# Shaping a minibinder for a YppF family protein

Our target is a small YppF family protein from the Bacillaceae, and the sequence we have may be just one domain of it. The site is largely helical, with aromatic and aliphatic side chains flanked by positive charges.

Here is the target: MLIEDLIHQFILIKKREPSHSSELLRYIKKSYIYGELSAVEYKKLFLDLNLTSITRKERYSLSTNTNF

And here is our starting minibinder, 81 residues long: SEFLRELREFLKLGLLYVVAIRRVRAAGLLTEEEVDRLLDALETKSVERIYNEVARVAEGTPDPLEAARRIKAVLERIANQ

The predicted pose of the binder on its target:
Amino acid sequence: MLIEDLIHQFILIKKREPSHSSELLRYIKKSYIYGELSAVEYKKLFLDLNLTSITRKERYSLSTNTNF
Amino acid sequence: SEFLRELREFLKLGLLYVVAIRRVRAAGLLTEEEVDRLLDALETKSVERIYNEVARVAEGTPDPLEAARRIKAVLERIANQ
């Protein structure tokens, strides 16, 4: 599933556009919890959203926090 | 086990509380309202603490339903601190 497909699905179900990437992140967390996304699909969407929404500053902060 | 493998995989992403919530929900032990509350409350909690306490319970509890009950109790306790 692509991020574009996720946004379209969000709009169809929620009847509005997402305000920011954190709403999409919450949406995929619930989709995973309820078994509508596999672990593989969830990880891919999370990383794609995280890369899109993480600026250089936020990515820098994350890289200093873990061995990764 | 599959749960522990997923828990470790999501540790790197700081999202292991989502895996733990899914485990408890799959056992039928959470309402939709409880899922929402736990997502909100656990988002700001220590990832390392959640991992350590959940993994300990999962490793120490062979019965799948009892493990899910104990994981729920761990999540609720952390959520209320």

Every structure and every change in binding here comes from computation, with nothing measured. Each trial mutates the binder, starting from the best design so far, which we call the current lead, and is judged against that lead.

## Around the target's Tyr32 and Ile33

Trial 1 is Glu6Met + Arg22Val. The binder's Glu6, in helix 1, hydrogen-bonds to target Tyr32 and touches Ala39. Its Arg22, in helix 2, lies against target Tyr32 and Ile33 and bonds to the tyrosine's backbone. The variant ranks worse. The replacements keep the packing but neither hydrogen bond, and binder Val19 leaves Tyr32. A looser hold on that tyrosine may be the cost.

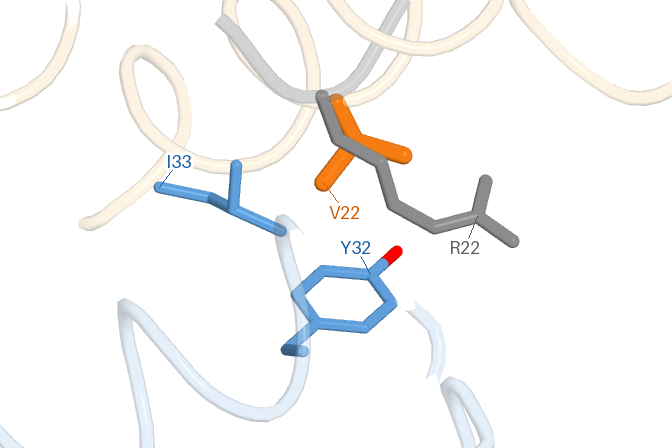
Arg22Val beside target Tyr32 and Ile33, with the old side chain gray, the new one orange and target residues blue. The close-ups each come from a single predicted structure, whose polar contacts are dashed; the text counts only contacts that most of the models share.

In trial 2, Arg25Met + Leu39Arg, we replace a helix 2 arginine resting on target Ile33 and Tyr34, and a helix 3 leucine against target Arg26 and Ile33. The predicted effect is strongly negative, and the binder cannot be placed reliably. A new positive charge beside target Arg26 is one plausible cause.

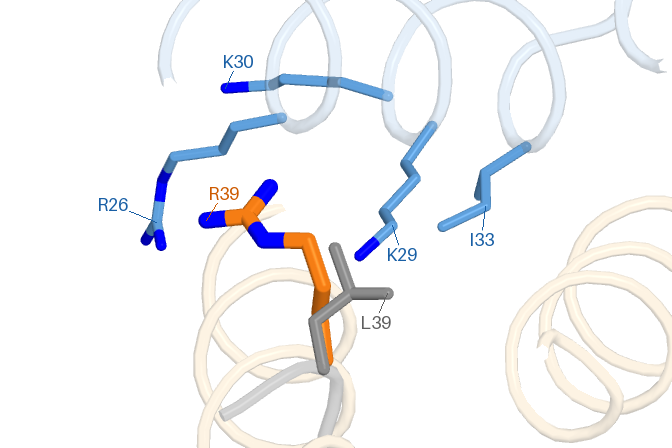
Leu39Arg with target Arg26, Lys29, Lys30 and Ile33.

Trial 3, Glu6Phe + Arg22Glu + Leu39Tyr, changes both hydrogen-bond partners of target Tyr32, along with the leucine on target Ile33. It ranks far lower, again without a dependable model of the complex. Tyrosine may be too bulky for the leucine's place, but we cannot separate the three mutations.

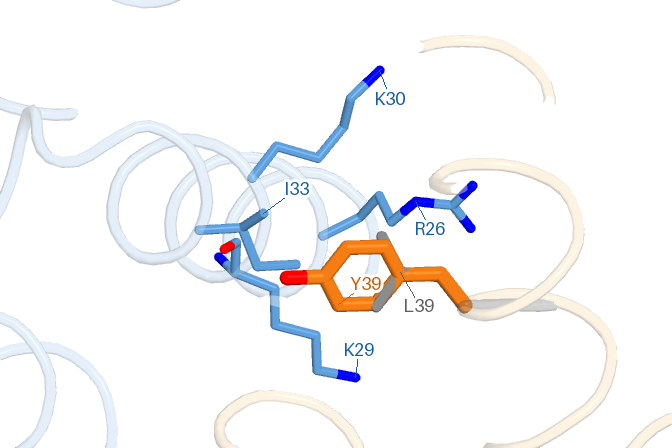
Leu39Tyr, laid onto the earlier design's pose, with target Arg26, Lys29, Lys30 and Ile33.

## The aromatic patch and the charged edges

For trial 4 we have Leu15Lys + Glu32Tyr + Asp36Glu. Binder Leu15, in helix 2, sits against target Tyr42 and Phe46. In helix 3, Glu32 grazes target Tyr34, and Asp36 forms salt bridges with target Arg26 and Lys30. The ranking hardly moves, so the lead stays. Glu36 keeps both bridges and the new tyrosine hydrogen-bonds to target Lys30, while Lys15 touches target Phe46 but approaches the like charge of Lys29. Gains and losses may cancel.

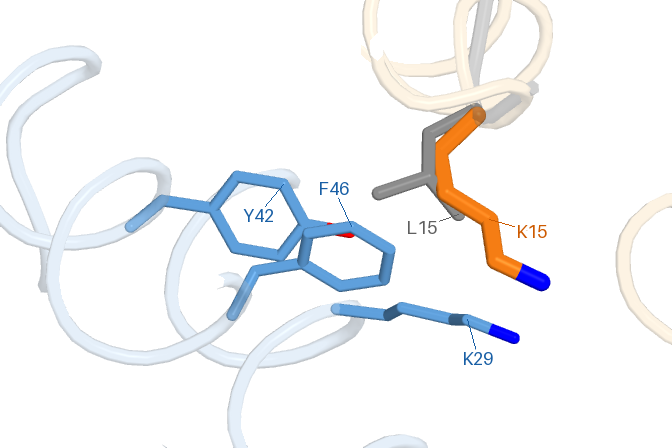
Leu15Lys with target Lys29, Tyr42 and Phe46.

Trial 5 is Phe10Met + Leu13Glu + Thr61Ile. In helix 1, Phe10 meets target Tyr42 and Lys43, and Leu13 meets target Phe46. Thr61, in a loop, has no lasting contact. Predicted binding is about the same. Met10 keeps both partners, suggesting that another hydrophobic side chain can serve. Glu13 only brushes target Lys43 and Leu47, Ile61 stays uninvolved, and binder Glu32 gains a possibly compensating bridge to target Lys30.

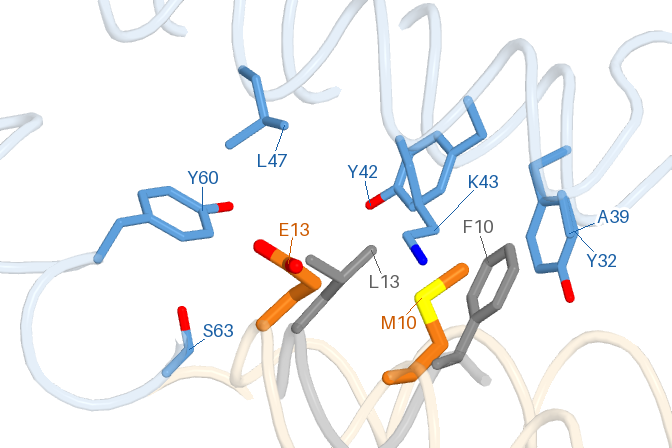
Phe10Met + Leu13Glu with nearby target residues, including Tyr42, Lys43 and Leu47.

Trial 6, Glu9Asp + Arg49Glu, shortens the helix 1 acid paired with target Lys43 and reverses a helix 4 charge that has no steady target partner. The predicted effect is neutral, and neither mutation is kept. Asp9 scarcely reaches the lysine here, so the full salt bridge seems dispensable in this setting.

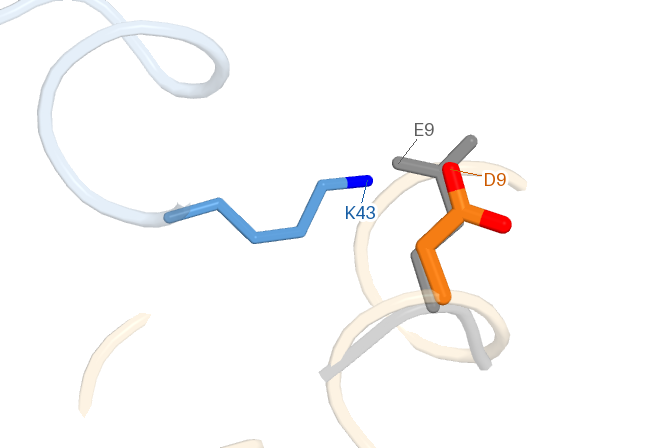
Glu9Asp beside target Lys43.

## Where helices 2 and 3 meet the target

Next is trial 7, Val18Ala + Asp40His. Binder Val18 nestles among target Lys29, Tyr32, Ile33 and Tyr42, while Asp40, in helix 3, pairs with target Arg26. These mutations are predicted to impair binding. Alanine hardly reaches its neighbours, and histidine touches Arg26 without a salt bridge, although binder Glu43 supplies one. An underfilled centre is a likely contributor.

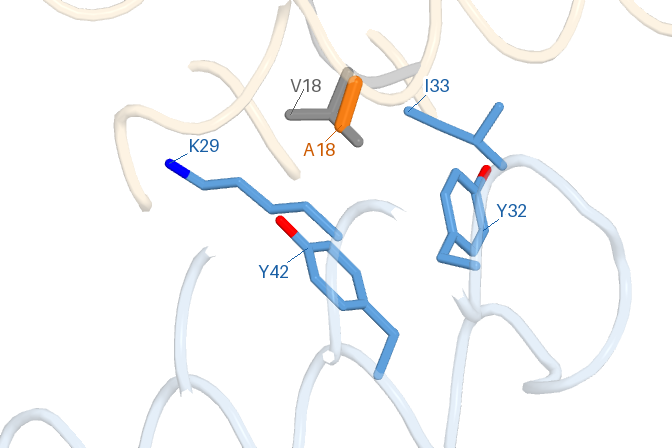
Val18Ala among target Lys29, Tyr32, Ile33 and Tyr42.

Trial 8 combines Val19Trp + Arg22Val + Asp36Trp. The first two positions lean on target Tyr32, and the third bridges to target Arg26 and Lys30. We get a far poorer predicted binder, with no trustworthy placement from which to read contacts. Two large rings may crowd the interface, and an acid facing positive charges is gone.

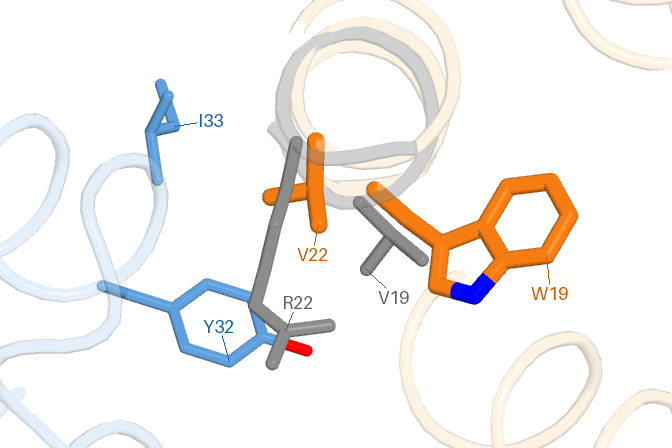
Val19Trp + Arg22Val with target Tyr32 and Ile33.

In trial 9, Glu6Val + Leu15Trp + Ile21Phe, the glutamate starts out bonded to target Tyr32, the leucine on target Tyr42 and Phe46, and the helix 2 isoleucine on target Ile33. This variant ranks about level with the lead. Both new rings keep their predecessors' partners, so these positions apparently have room. Val6 loses the hydrogen bond, while binder Arg22 gains one to the backbone of target Leu37.

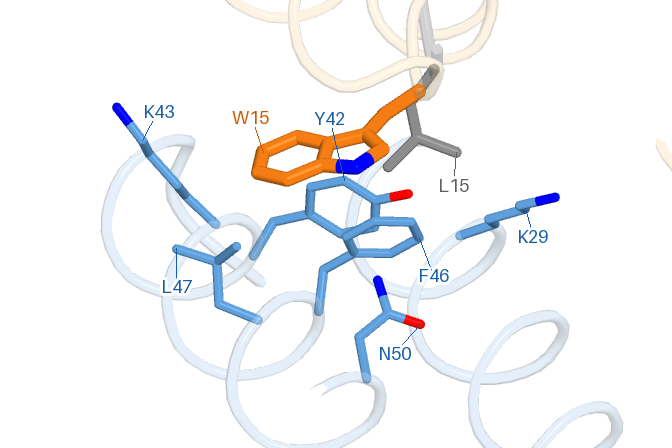
Leu15Trp with surrounding target residues, including Lys29, Tyr42 and Phe46.

Trial 10, Glu6Tyr + Arg22Thr + Leu39Glu, returns to the two residues bonded to target Tyr32 and the leucine against target Arg26 and Ile33. It ranks far worse, and the binding geometry is uncertain. An acid near Arg26 might sound attractive, but designs with a positive, an aromatic and a negative replacement for binder Leu39 have now fared alike. That suggests the leucine's nonpolar fit matters, though other mutations accompany each replacement.

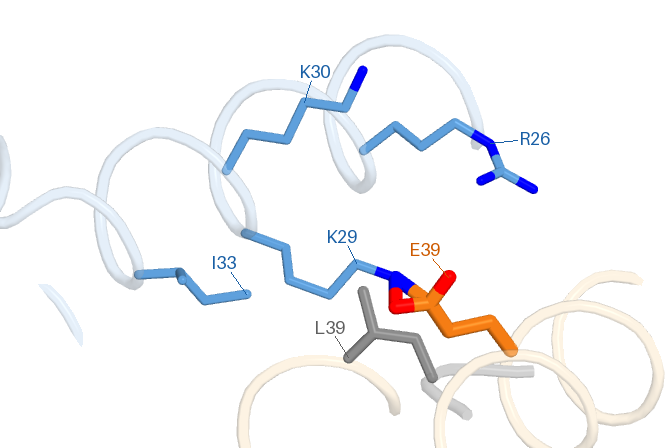
Leu39Glu with target Arg26, Lys29, Lys30 and Ile33.

With trial 11, Arg22Tyr + Asp36Leu, we change the arginine across target Tyr32 and Ile33 and the acid paired with target Arg26 and Lys30. This is predicted to impair binding severely. Tyr22 retains the packing without the backbone bond, and Leu36 only skims the two basic residues. Lost charge pairing and a rigid ring at position 22 could both contribute.

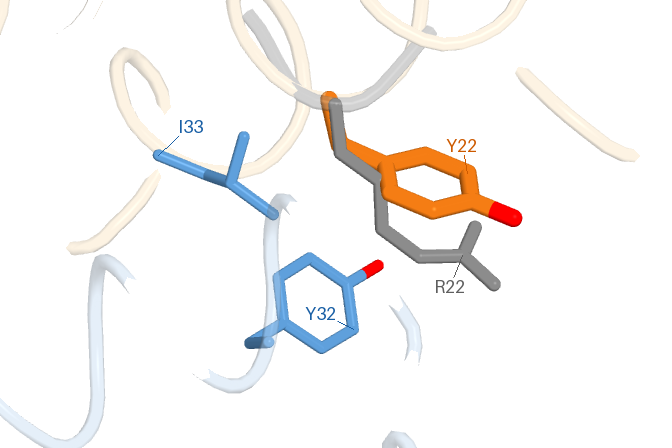
Arg22Tyr beside target Tyr32 and Ile33.

Trial 12, Leu13Ala + Asp36Phe, trims the leucine on target Phe46 and replaces that same bridging acid. The design ranks lower. Ala13 makes only glancing contact with target Phe46 and Phe68. Phe36 does lie against target Arg26 and Lys30, but it cannot balance their charge, which may matter more here than covering them.

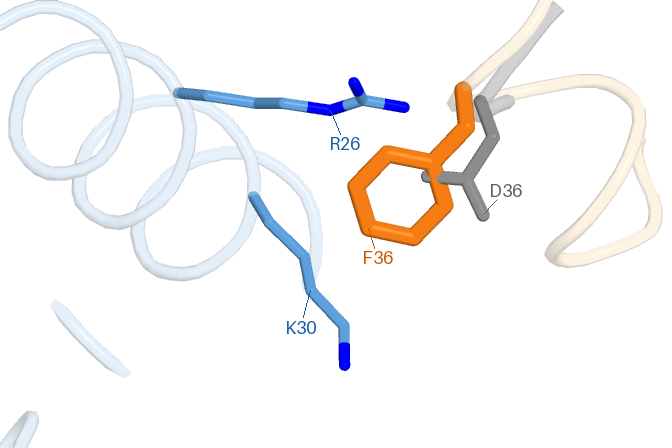
Asp36Phe with target Arg26 and Lys30, the old binder laid onto the new pose.

## Beside the target's Tyr42 and Lys43

Trial 13 is Leu15Gln + Arg49Glu. The leucine rests on target Tyr42 and Phe46, and the arginine has no steady target contact. The pair is predicted to improve binding, and both mutations enter the current lead. Gln15 stays against both rings and adds a hydrogen bond to Tyr42. Binder Phe10 gains contact with target Ala39, and binder Leu13 with target Leu47, while binder Arg22 loses its bond to the target backbone.

Glutamine offers a short nonpolar stretch and a neutral polar tip, a good match for tyrosine. It is the likelier contributor, since Glu49 stays out of the interface and also appears in the neutral trial 6, but it is not tested alone.

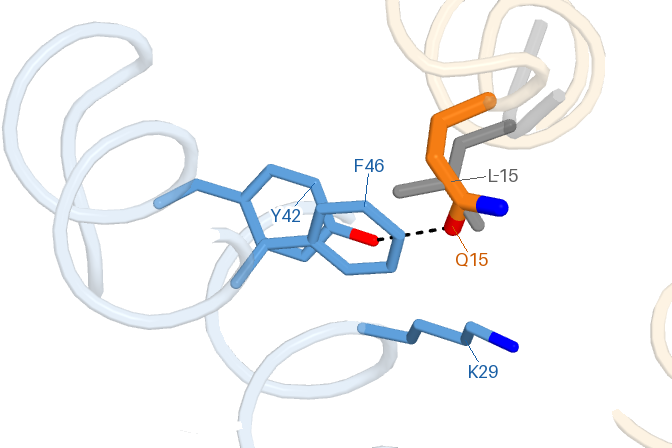
Leu15Gln with target Lys29, Tyr42 and Phe46.

On that lead, trial 14 makes Glu9Asp + Leu11His + Leu16Ala. Binder Glu9 pairs with target Lys43, while the leucines, in helices 1 and 2, have no regular target partner. The variant ranks higher and becomes the current lead, with all three carried forward. This time Asp9 holds the salt bridge, and His11 and Ala16 remain off the interface. Target Arg26 trades binder Asp36 for Glu43, and binder Tyr17 loses its hydrogen bond to target Lys29. These contacts do not readily explain the gain.

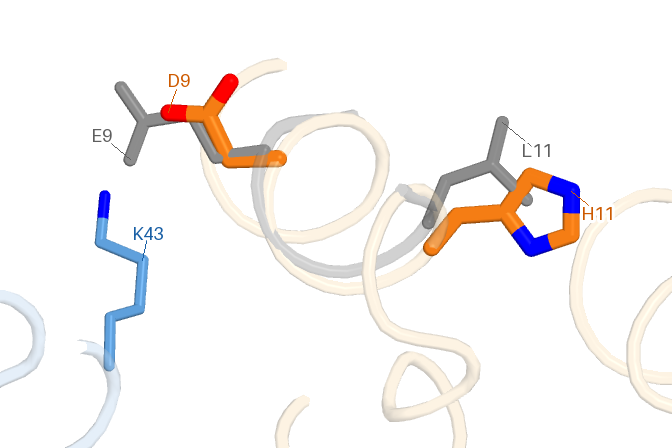
Glu9Asp + Leu11His, shown with target Lys43.

Trial 15 brings Asp9Phe + Phe10Arg + Glu32Arg. The aspartate bridges to target Lys43, the phenylalanine now touches target Tyr32, Ala39, Tyr42 and Lys43, and the glutamate grazes target Tyr34. The predicted effect is large and negative. Phe9 meets the lysine without pairing charges, Arg10 bonds to the backbone of target Ala39, and Arg32 rests on target Tyr34. Removing two acids and adding two arginines probably suits this positive surface poorly.

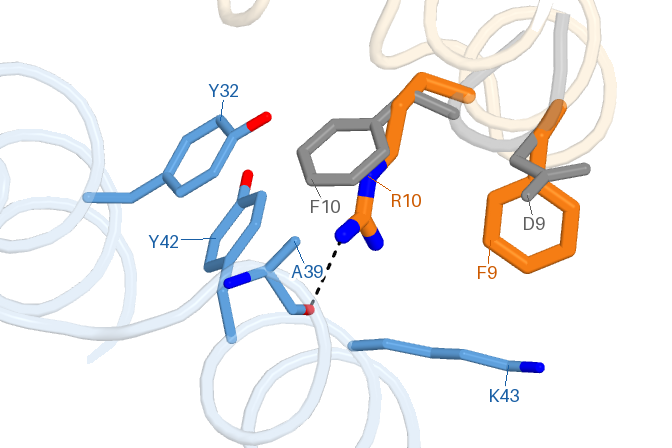
Asp9Phe + Phe10Arg with target Tyr32, Ala39, Tyr42 and Lys43.

## Along the face of helix 2

In trial 16, Val19Ala + Arg22Lys, both original residues touch target Tyr32, and the arginine also covers target Ile33. Predicted binding is essentially unchanged, so the lead stands. Ala19 nearly loses the tyrosine, but Lys22 keeps both partners. Lysine's long, flexible chain seems able to stand in for arginine's.

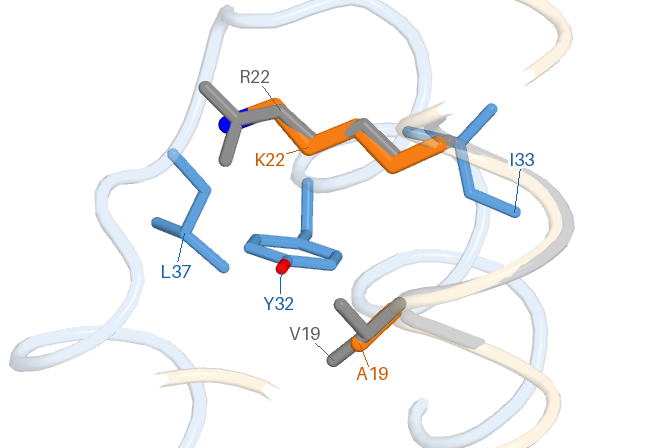
Val19Ala + Arg22Lys with target Tyr32, Ile33 and Leu37.

Trial 17, Val18Phe + Arg22Asn, enlarges the valine among target Lys29, Tyr32, Ile33 and Tyr42, and shortens the arginine on Tyr32 and Ile33. The result is a much poorer predicted binder. Both replacements keep those partners, so the contacts alone leave the drop unexplained. Binder Phe10 does lose target Tyr32, and binder Leu39 loses target Lys29, which could reflect crowding by the new ring.

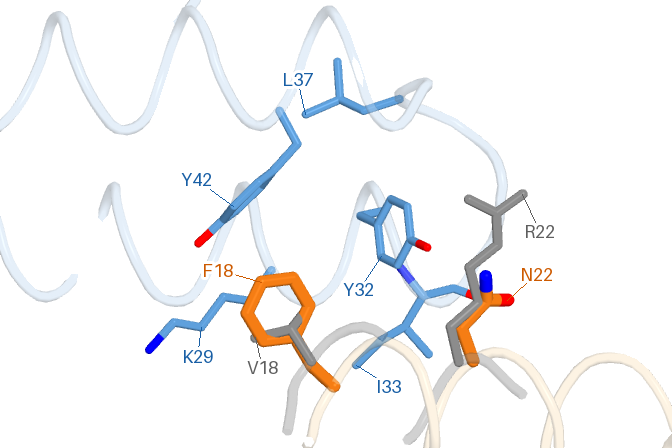
Val18Phe + Arg22Asn with target Lys29, Tyr32, Ile33, Leu37 and Tyr42.

Trial 18 is Arg22Leu + Arg25Val. Both arginines lie on target Ile33, the first also reaching Tyr32 and the second Tyr34. This design ranks far lower. Leu22 retains only Ile33, Val25 has no stable contact, and binder Val35 loses target Tyr34. Shorter, branched side chains apparently cannot span the same surface.

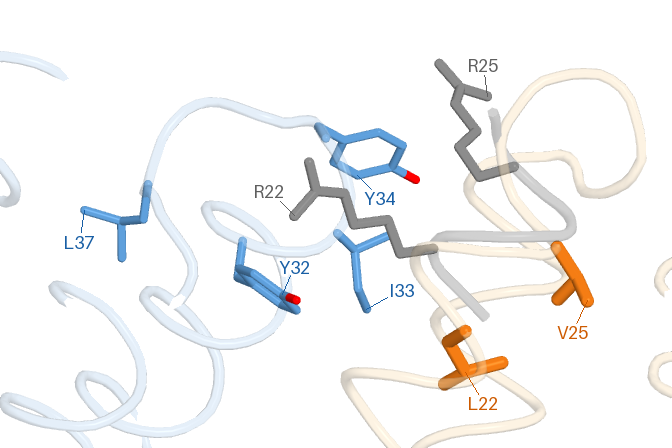
Arg22Leu + Arg25Val with target Tyr32, Ile33, Tyr34 and Leu37.

Trial 19, Arg22Met + Glu32Ile, replaces the arginine over target Tyr32 and Ile33 and the glutamate that brushes target Tyr34. It ranks about the same and is not carried forward. Met22 preserves the packing, Ile32 stays marginal, and binder Glu6 loses its bond to target Tyr32. Alongside lysine, methionine suggests that reach and flexibility matter more than charge at position 22.

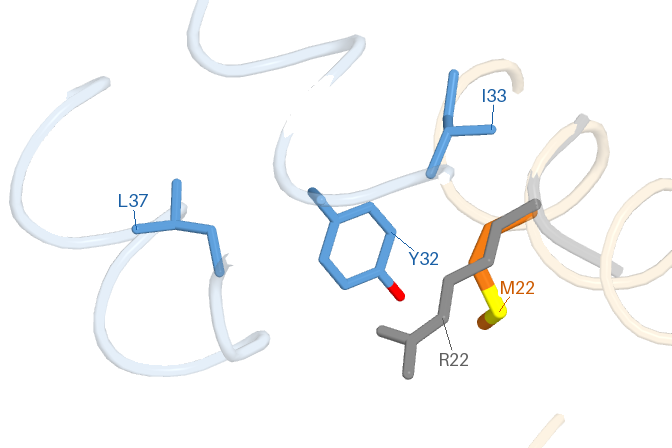
Arg22Met with target Tyr32, Ile33 and Leu37.

## The interface as a whole

The best design is the lead from trial 14, carrying Glu9Asp + Leu11His + Leu15Gln + Leu16Ala + Arg49Glu. It ranks far better than the start, and its interface is predicted with confidence.

Here is its sequence: SEFLRELRDFHKLGQAYVVAIRRVRAAGLLTEEEVDRLLDALETKSVEEIYNEVARVAEGTPDPLEAARRIKAVLERIANQ

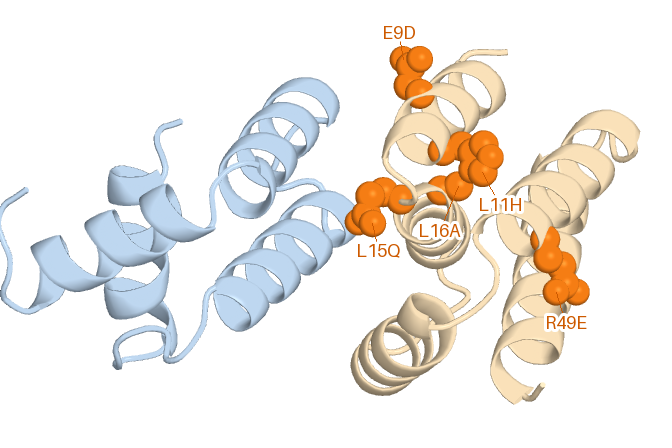
The final complex, with the target pale blue, the binder pale orange and side chains that differ from the start as orange spheres.

So what does this target want? Because the mutations come in groups, each preference is an inference. The predictions favor a closely fitted nonpolar centre around target Tyr32 and Ile33, with valine at binder position 18 and leucine at 39, supported by Val19, Ile21 and Val35. They favor a long, flexible side chain at 22, whether arginine, lysine or methionine, and keeping arginine at 25.

Around target Tyr42 and Phe46, they favor a hydrophobic residue at binder position 10 and, at the fairly tolerant position 15, a glutamine that both packs and hydrogen-bonds. At the edges they favor acids: binder position 9 facing target Lys43, and positions 36, 40 and 43 facing target Arg26 and Lys30.

The changes to avoid, by these predictions, are shrinking or enlarging binder Val18, putting charge or a ring at 39, using short, branched or aromatic residues at 22, trading the acid at 36 for a hydrophobic group, and swapping several residues toward positive charge against an already positive site.